Antibody Fv design against the DRBM domain of Acinetobacter baylyi ribonuclease 3

The site on the DRBM domain of Acinetobacter baylyi ribonuclease 3 posed a problem of mixed chemistry. Leucines, a proline and a methionine lay among acidic and basic side chains, spread over helices, strands and loops. An antibody Fv had to cover the nonpolar parts without burying charges or backbone groups unpaired. All structures and changes in binding described here were computed, and none was checked by measurement.

Target sequence: DPKSRLQEYLQARKKPLPVYEVVDIQGDAPNQHFKVVCLVEGLPRVMGEGSSRRFAEQTAAAEILKLLEQ

Starting Fv: VH: QVQLVQSGAEVKKPGSSVKVSCKASGGTFRIGLFSWVRQAPGQGLEWMGRIITSFGLINYAQKFQGRVTITADESTSTAYMELSSLRSEDTAVYYCASLNQRNPLSPEEDEIWGQGTMVTVSS VL: DIQMTQSPSSLSASVGDRVTITCRASQGIVYNLAWYQQKPGKAPKLLIYDAYNRATGVPSRFSGSGSGTDFTFTISSLQPEDIATYYCQQWHNANFTFGGGTKVEIK

The predicted pose of the binder on its target:
């Protein structure tokens, strides 16, 4: 899972862990849409989105991993 | 306040190479990334590539792949861009830019640009 | 590379007019879009990041909207000092391609 992989990647390099922040929530349950930013020291901010906070966080982590695993 | 200071203007012949430096100085600064952008006279901005310094991750725009080399020296807080096999259409101002991310969720996120380096390619 | 199609390439408007500039990305970029102002002989200045957020010190007449592939930049009431060229820039995967630019003039 992307959040776990990102954590492992950063820990292996003795870097601070990611911080996730919800920056917007649209709509009402069960049709909510979350926008989340994944913050990693030394990297540009990366946004993710999804139908839940957890899913949006996983999406943001996946985007960061694409950047890191180039 | 942090500044990005670039090396001076250069005049080059076709077929040669140029290496432009970009030094971060002043203030407290946490650079994660240096980006290189050029602008030919009367033309728009053109992204060339970037380096994520703390991870050593480099990416180049497709147009420049094979001719551009971007490096950084963390001990001197300096990034470099070298463009080879120069042609007249490479005449442009070359900028470096970086993000100073103190609080990425804050509207106070700073982006810092160097002053630009004019590179003229002529016979 | 993600292509950014910016329109119009130029426009002329009166002081006080509402000005709208658009960018379309060749693929989805979520909210990873910035807007810049560049005056002649100067480095670009970041105005908007994450499609919506004004950078520090940017006047409230500048705003951005959109997500995915379609983005809009608005100057609610054009001022004489807003004469410049404006660029969108996508930040997806730290690949920072620019739109073609929009030159804004006062008529």
């Amino acid at each position: 899972d992307p959040k776990s992989r990102l954590q492992e990647y950063l820990q292996a390099r003795k870097k601070p862990l990611p911080v996730y922040e919800v920056v917007d929530i649209q709509g009402d349950a069960p049709n909510q849409h979350f926008k989340v930013v994944c913050l990693v020291e030394g990297l540009p901010r990366v946004m993710g989105e999804g139908s839940s906070r957890r899913f949006a966080e996983q999406t943001a982590a996946a985007e960061i991993l694409k950047l890191l695993e180039q | 306040q942090v500044q990005l200071v670039q090396s001076g203007a250069e005049v080059k012949k076709p077929g040669s190479s140029v290496k432009v430096s970009c030094k971060a100085s002043g203030g407290t600064f946490r650079i994660g990334l240096f980006s290189w952008v050029r602008q030919a006279p009367g033309q728009g901005l053109e992204w060339m590539g970037r380096i994520i310094t703390s991870f050593g991750l480099i990416n180049y725009a497709q147009k420049f792949q094979g001719r551009v080399t971007i490096t950084a020296d963390e001990s001197t807080s300096t990034a470099y861009m070298e463009l080879s096999s120069l042609r007249s259409e490479d005449t442009a101002v070359y900028y470096c830019a970086s993000l100073n991310q103190r609080n990425p969720l804050s509207p106070e996120e700073d982006e810092i640009w160097g002053q630009g380096t004019m590179v003229t390619v002529s016979s | 590379d993600i292509q950014m199609t910016q329109s119009p390439s130029s426009l002329s408007a009166s002081v006080g007019d509402r000005v709208t500039i658009t960018c379309r990305a060749s693929q989805g970029i979520v909210y990873n879009l910035a807007w810049y102002q560049q005056k002649p002989g100067k480095a670009p200045k970041l105005l908007i990041y994450d499609a919506y957020n004004r950078a520090t010190g940017v006047p409230s007449r500048f705003s951005g909207s959109g997500s995915g592939t379609d983005f809009t930049f608005t100057i609610s009431s054009l001022q004489p000092e807003d004469i410049a060229t404006y660029y969108c820039q996508q930040w997806h995967n730290a690949n920072f391609t620019f739109g073609g630019g929009t030159k804004v003039e006062i008529k």

Numbering runs sequentially along each chain, not by an antibody scheme. Fv residues carry VH or VL, and unlabelled residues belong to the target. Each variant was built on the running best, initially the starting Fv, and compared with it.

VH Arg50Tyr/Pro104Phe was predicted to be harmless, and the running best stood. VH Arg50 had hydrogen-bonded to Gln70, which the tyrosine only grazed. VH Pro104 had rested on Leu39 and made a backbone hydrogen bond to Arg45, while the phenylalanine spread over Val19, Leu39, Val40 and Glu41. Wider packing may have offset the lost bonds.

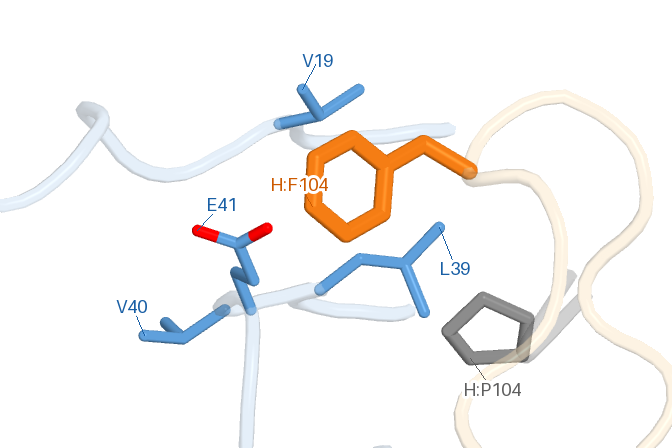
VH Pro104Phe near Val19, Leu39, Val40 and Glu41, with the old binder overlaid on the new pose, the old side chain gray, the new one orange and target residues blue. Each close-up shows one of several predicted models, with close polar atoms joined by dashes; the description keeps to bonds found in a majority of the models.

With VH Pro104Ser/Leu105Asn, predicted binding was about the same. Neither polar replacement held a steady contact, so the proline's contacts with Leu39 and Arg45 went, as did the leucine's marginal ones. This stretch of CDR-H3 seemed to contribute little, although new contacts elsewhere may have compensated.

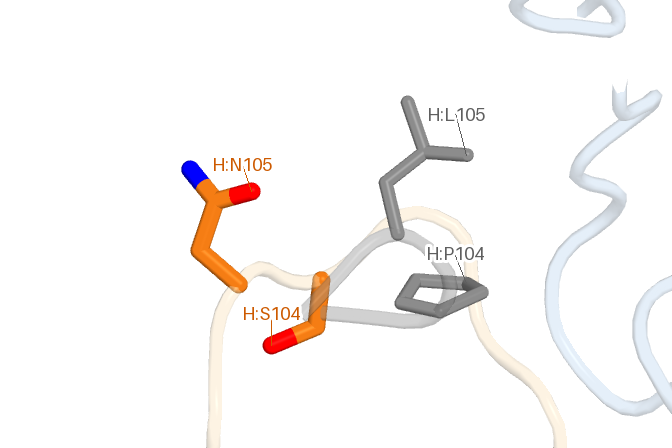
VH Pro104Ser/Leu105Asn, with the old binder overlaid on the new pose and no target residue near enough to draw.

VH Leu105Val with VL Tyr49His also left the modelled interaction about level. The valine, like the leucine, only brushed the target. The histidine, a framework residue, lay against Arg45 where the tyrosine had made no steady contact, but this brought no net gain.

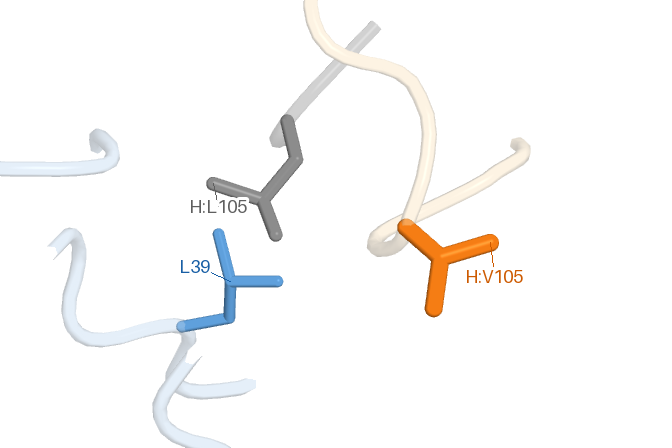
VH Leu105Val beside Leu39, with the old binder overlaid on the new pose.

For VH Leu33Val/Ile52Gln, the predicted effect was negative. VH Leu33 had packed against Pro44, which the shorter valine scarcely reached. The glutamine kept the isoleucine's contact with Leu43 and bonded to the Gly42 backbone, but lost Leu67. The pose shifted, and the salt bridge from VH Arg30 to Glu41 broke. One hydrogen bond apparently could not repay these losses.

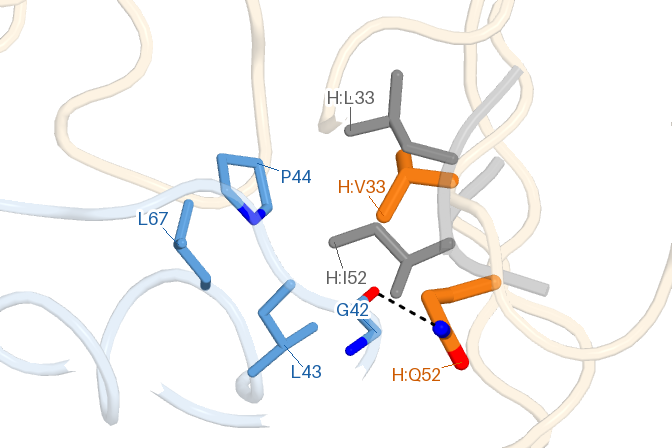
VH Leu33Val/Ile52Gln with Gly42, Leu43, Pro44 and Leu67.

VH Gly32Phe/Ser54Arg made predicted binding much weaker. The glycine had sat at the edge of Gly42, and the serine's backbone had hydrogen-bonded to Lys15. The variant could not be placed reliably, so its contacts were unknown. Crowding by two large side chains, or repulsion between the arginine and Lys15, were possible causes.

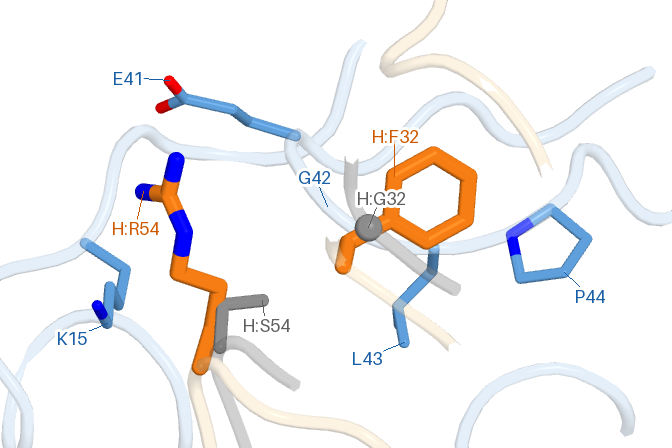
VH Gly32Phe/Ser54Arg with Lys15, Glu41, Gly42, Leu43 and Pro44.

Combining VH Arg30Lys with VL Tyr31Gln had a neutral predicted effect. The lysine kept the positive charge but not the salt bridge to Glu41, suggesting that this pairing was dispensable. The glutamine reproduced the tyrosine's hydrogen bond to Lys35 and its packing against Lys35 and Met47.

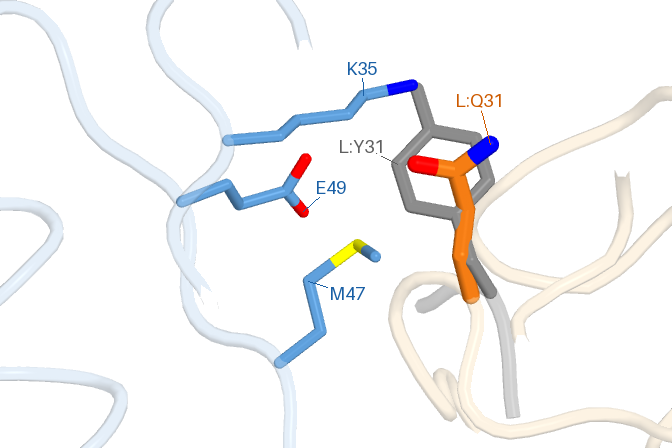
VL Tyr31Gln with Lys35, Met47 and Glu49.

VH Gly32Glu/Phe55Tyr was predicted to make little difference. The glutamate settled against Gly42. VH Phe55 had nestled among Tyr9, Leu10, Lys15, Leu43 and Leu68, and the tyrosine kept all of these, reached Arg13 and hydrogen-bonded to the Glu41 backbone. The pocket appeared to accept a hydroxyl on the ring, though VH Ile52 and VL Ala94 both lost contact with Leu67.

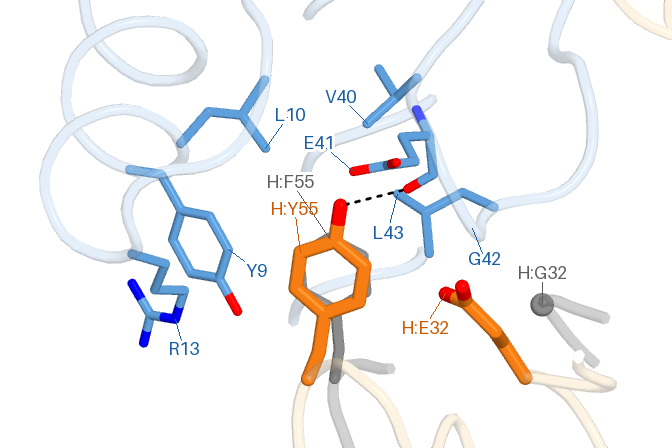
VH Gly32Glu/Phe55Tyr with Tyr9, Leu10, Arg13, Val40, Glu41, Gly42 and Leu43.

With VH Gly32Leu and VL Ala94Asn, the modelled interaction got stronger, and this variant became the running best. The leucine covered Gly42 and Leu43, where glycine had offered no side chain. The asparagine gave up the alanine's contact with Leu67 and lay loosely near Glu69 and Gln70. The pose shifted, with VH Arg50 now bonding to the Leu67 backbone and the backbone of VH Pro107 to Arg45. Added nonpolar cover on the target loop was a plausible cause, but neither swap was tested alone.

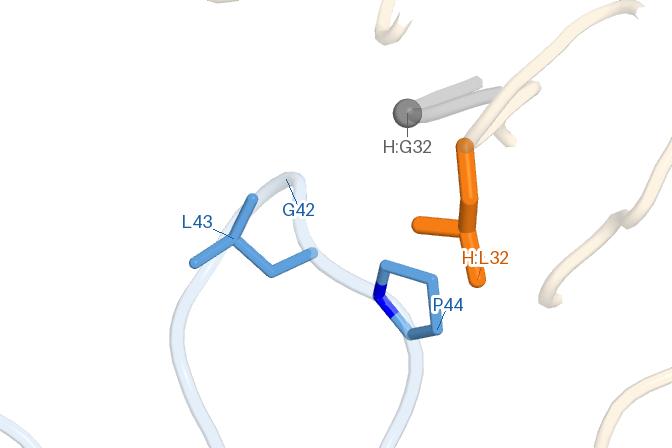
VH Gly32Leu with Gly42, Leu43 and Pro44.

VH Arg30Met/Phe55Val was predicted to be very harmful, and no dependable pose emerged. The swaps removed the charge that paired with Glu41 and the ring that filled the pocket between Tyr9 and Leu43. Since the salt bridge had been lost before without evident cost, the missing ring was the likelier cause.

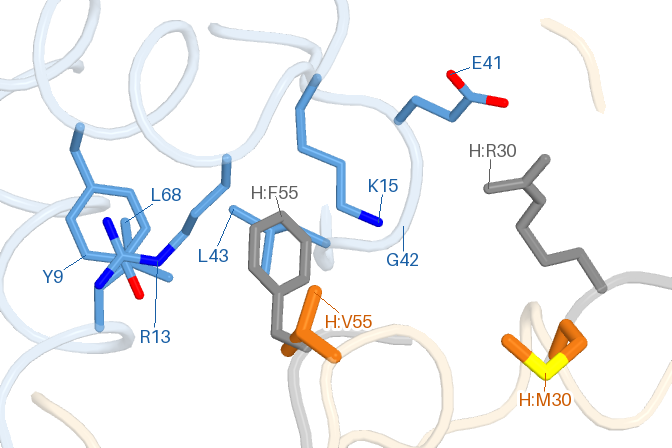
VH Arg30Met/Phe55Val, overlaid on the earlier pose, with Tyr9, Arg13, Lys15, Glu41, Gly42, Leu43 and Leu68.

Predicted binding was weaker for VH Arg50Ser/Leu57Thr. The serine did not maintain the arginine's bond to the Leu67 backbone. VH Leu57 had lain against Leu68 and Gln70, whereas the threonine only skimmed Leu67 and Leu68. Two small polar residues probably left these helix leucines poorly covered.

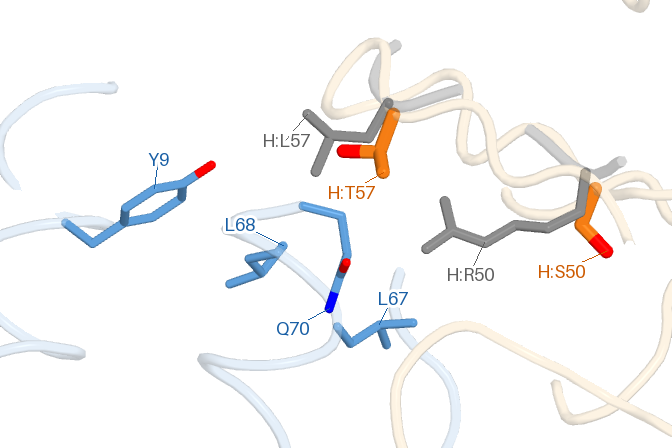
VH Arg50Ser/Leu57Thr with Tyr9, Leu67, Leu68 and Gln70.

The predicted effect of VH Leu32Asp/Phe55Ala was strongly negative, and the model found no trustworthy pose. Both original residues had packed against Gly42 and Leu43. Alanine could hardly fill the ring's pocket, and aspartate brought a charge to a largely nonpolar patch, so either might have contributed.

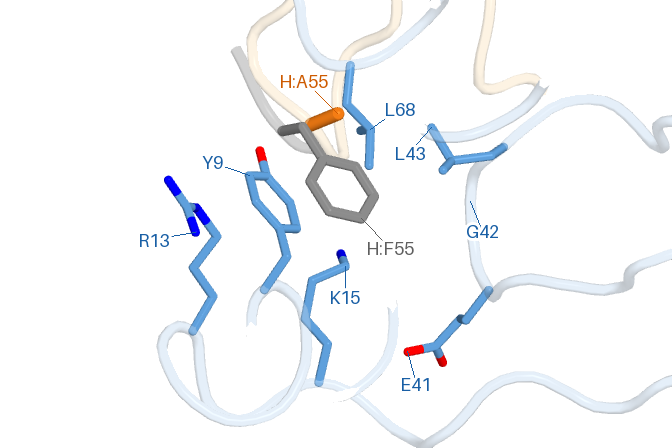
VH Phe55Ala with Tyr9, Arg13, Lys15, Glu41, Gly42, Leu43 and Leu68.

VH Leu32Gly/Leu99Ala weakened the modelled interaction. The restored glycine lost Leu43 and only grazed Gly42, while the alanine fell short of Pro44, where VH Leu99 had rested. The Glu41 salt bridge and the bond from VH Ser54 to the Gly42 backbone also disappeared. Trimming both leucines seemed to loosen the hold on the whole loop.

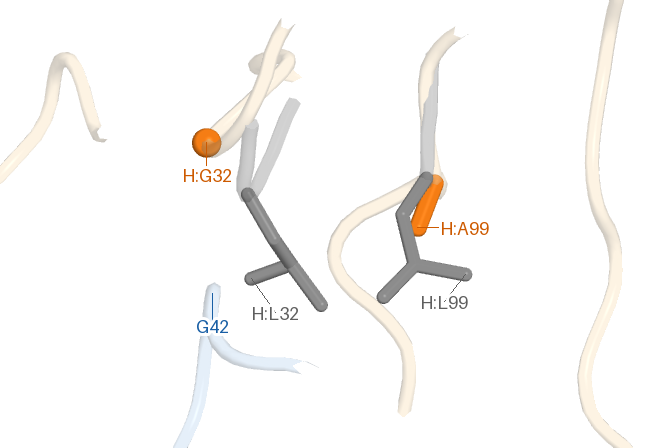
VH Leu32Gly/Leu99Ala near Gly42, with the old binder overlaid on the new pose.

For VH Leu57Met/Leu99Gly, predicted binding was far weaker. The methionine retained Leu68 but not Gln70, and the glycine left Pro44 without its former partner. Other contacts with Gly42 and Leu43 faded too. This again pointed to VH Leu99, although glycine's flexibility or the methionine could have added to the drop.

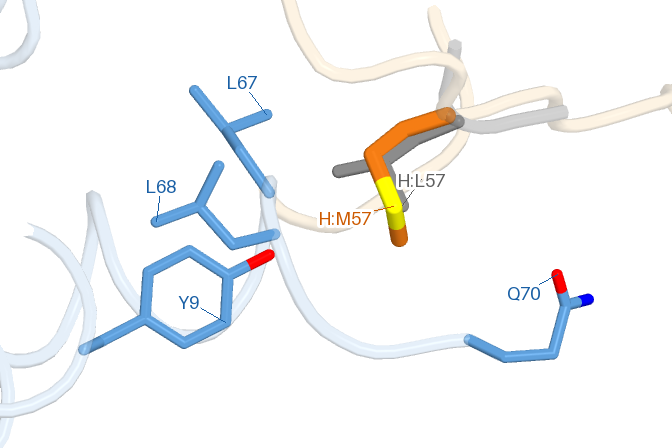
VH Leu57Met with Tyr9, Leu67, Leu68 and Gln70.

VH Arg50Ile/Leu105Trp was predicted to be harmless, but offered no gain. The bond to the Leu67 backbone vanished, and neither new side chain held a steady contact. In a shifted pose, VH Leu32 left Gly42 and Leu43, while VH Ile31 met Glu41, VH Pro104 met Leu39 and VL Asn94 met Leu67. These gains may have balanced the losses, and the arginine did not appear essential.

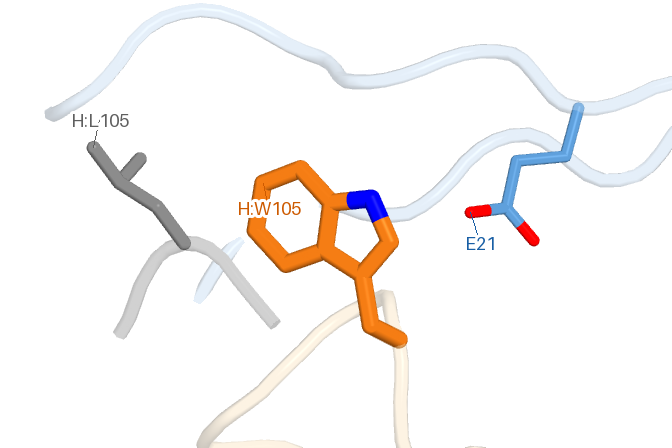
VH Leu105Trp near Glu21, with the old binder overlaid on the new pose.

With VH Ser54Gly/Leu99Phe, the modelled interaction got weaker. The serine's bond to the Gly42 backbone gave way to one from the glycine's backbone to Lys15. The phenylalanine still packed against Pro44, but VH Leu32 lost Leu43 and VH Phe55 lost Gly42. A looser CDR-H2 or a bulkier neighbour for Pro44 could have disturbed the fit, and the contacts did not distinguish the two.

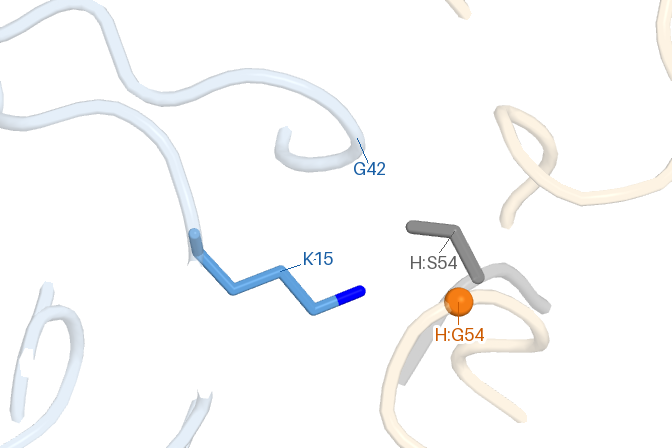
VH Ser54Gly with Lys15 and Gly42.

VH Phe55Ile with VL Tyr49Leu was predicted to be harmful. Of the ring's partners, the isoleucine kept only Leu43. VL Tyr49 had by now come to rest on Arg45, which the leucine hardly reached. The pose shifted, and VH Arg30 and VH Arg50 lost their polar bonds. A branched aliphatic side chain seemed a poor substitute for the ring in the pocket, even though it was hydrophobic.

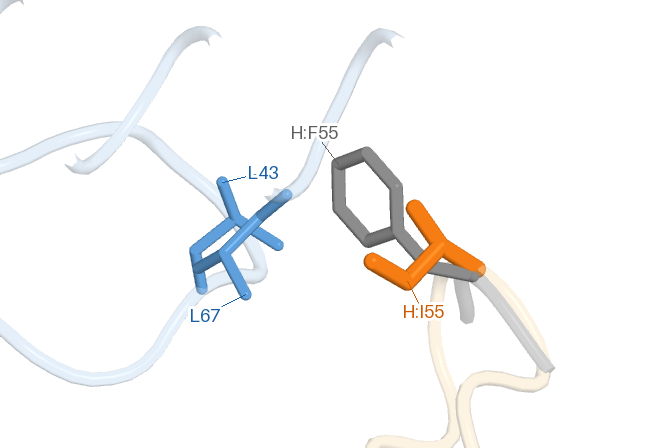
VH Phe55Ile with Leu43 and Leu67, the old binder overlaid on the new pose.

For VH Leu57Val with VL Asn32Arg, the predicted effect was positive, and both swaps entered the running best. The valine kept Leu68 and released Gln70. The arginine lost the asparagine's hydrogen bond to Glu63 and only brushed Val46 and Glu63. Elsewhere, VH Asn59 bonded to the Glu69 backbone and VH Pro107 packed against Arg45, while VL Asp50 lost its salt bridge to Arg45. The swapped residues' own contacts did not explain the gain, which may have come from their neighbours settling differently.

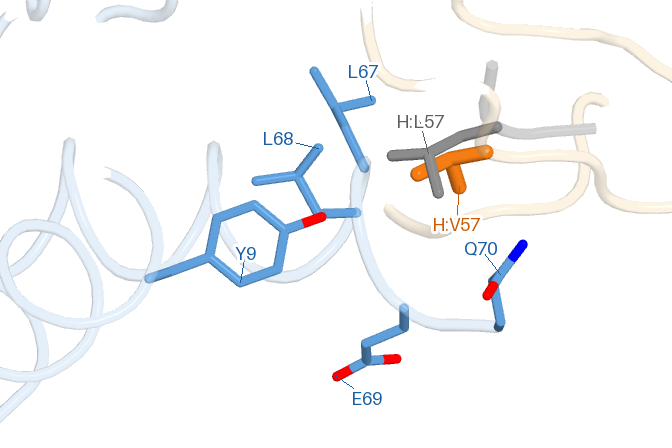
VH Leu57Val with Tyr9, Leu67, Leu68, Glu69 and Gln70.

That variant was the best overall, carrying VH Gly32Leu/Leu57Val and VL Asn32Arg/Ala94Asn. Its predicted binding was far stronger than that of the starting Fv, and its interface was modelled with moderate confidence.

Final Fv: VH: QVQLVQSGAEVKKPGSSVKVSCKASGGTFRILLFSWVRQAPGQGLEWMGRIITSFGVINYAQKFQGRVTITADESTSTAYMELSSLRSEDTAVYYCASLNQRNPLSPEEDEIWGQGTMVTVSS VL: DIQMTQSPSSLSASVGDRVTITCRASQGIVYRLAWYQQKPGKAPKLLIYDAYNRATGVPSRFSGSGSGTDFTFTISSLQPEDIATYYCQQWHNNNFTFGGGTKVEIK

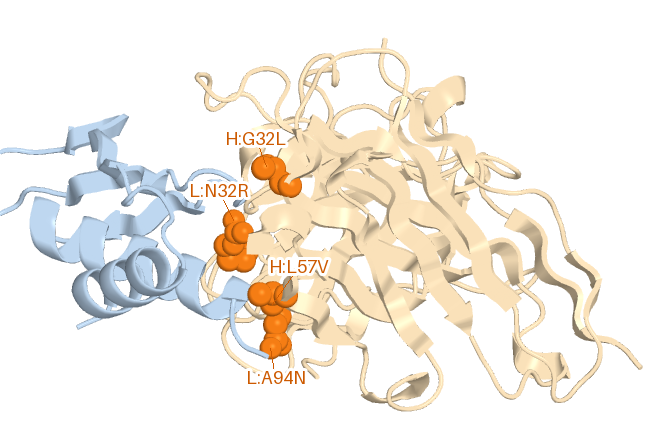
The final complex, with the target pale blue, the binder pale orange and side chains that differ from the start as orange spheres.

Taken together, the predictions favored an aromatic ring at VH 55, in the pocket formed by Tyr9, Leu10, Lys15, Leu43 and Leu68, and nonpolar cover on the loop from Gly42 to Pro44. The best design supplied that cover with leucines at VH 32 and VH 99 and isoleucine at VH 52, and kept serine at VH 54 to bond with Lys15 and the Gly42 backbone. Valine or leucine at VH 57 suited Leu68. Around this core, the final model used polar groups to meet the target backbone: VH Arg50 at Leu67, VH Asn59 and VL Asn94 at Glu69, VH Glu109 at Arg45 and VL Tyr31 at Met47. VH 104 and VH 105 tolerated varied side chains without predicted gain.

The predictions disfavored variants with a small or aliphatic residue at VH 55, any tested replacement of VH Ser54 or VH Leu99, phenylalanine or aspartate at VH 32, or small polar residues at both VH 50 and VH 57. They also disfavored shortening VH Leu33 while making VH 52 polar. Because every swap came paired with another, these preferences remained inferences, best supported where several variants agreed, as at VH 55 and VH 99.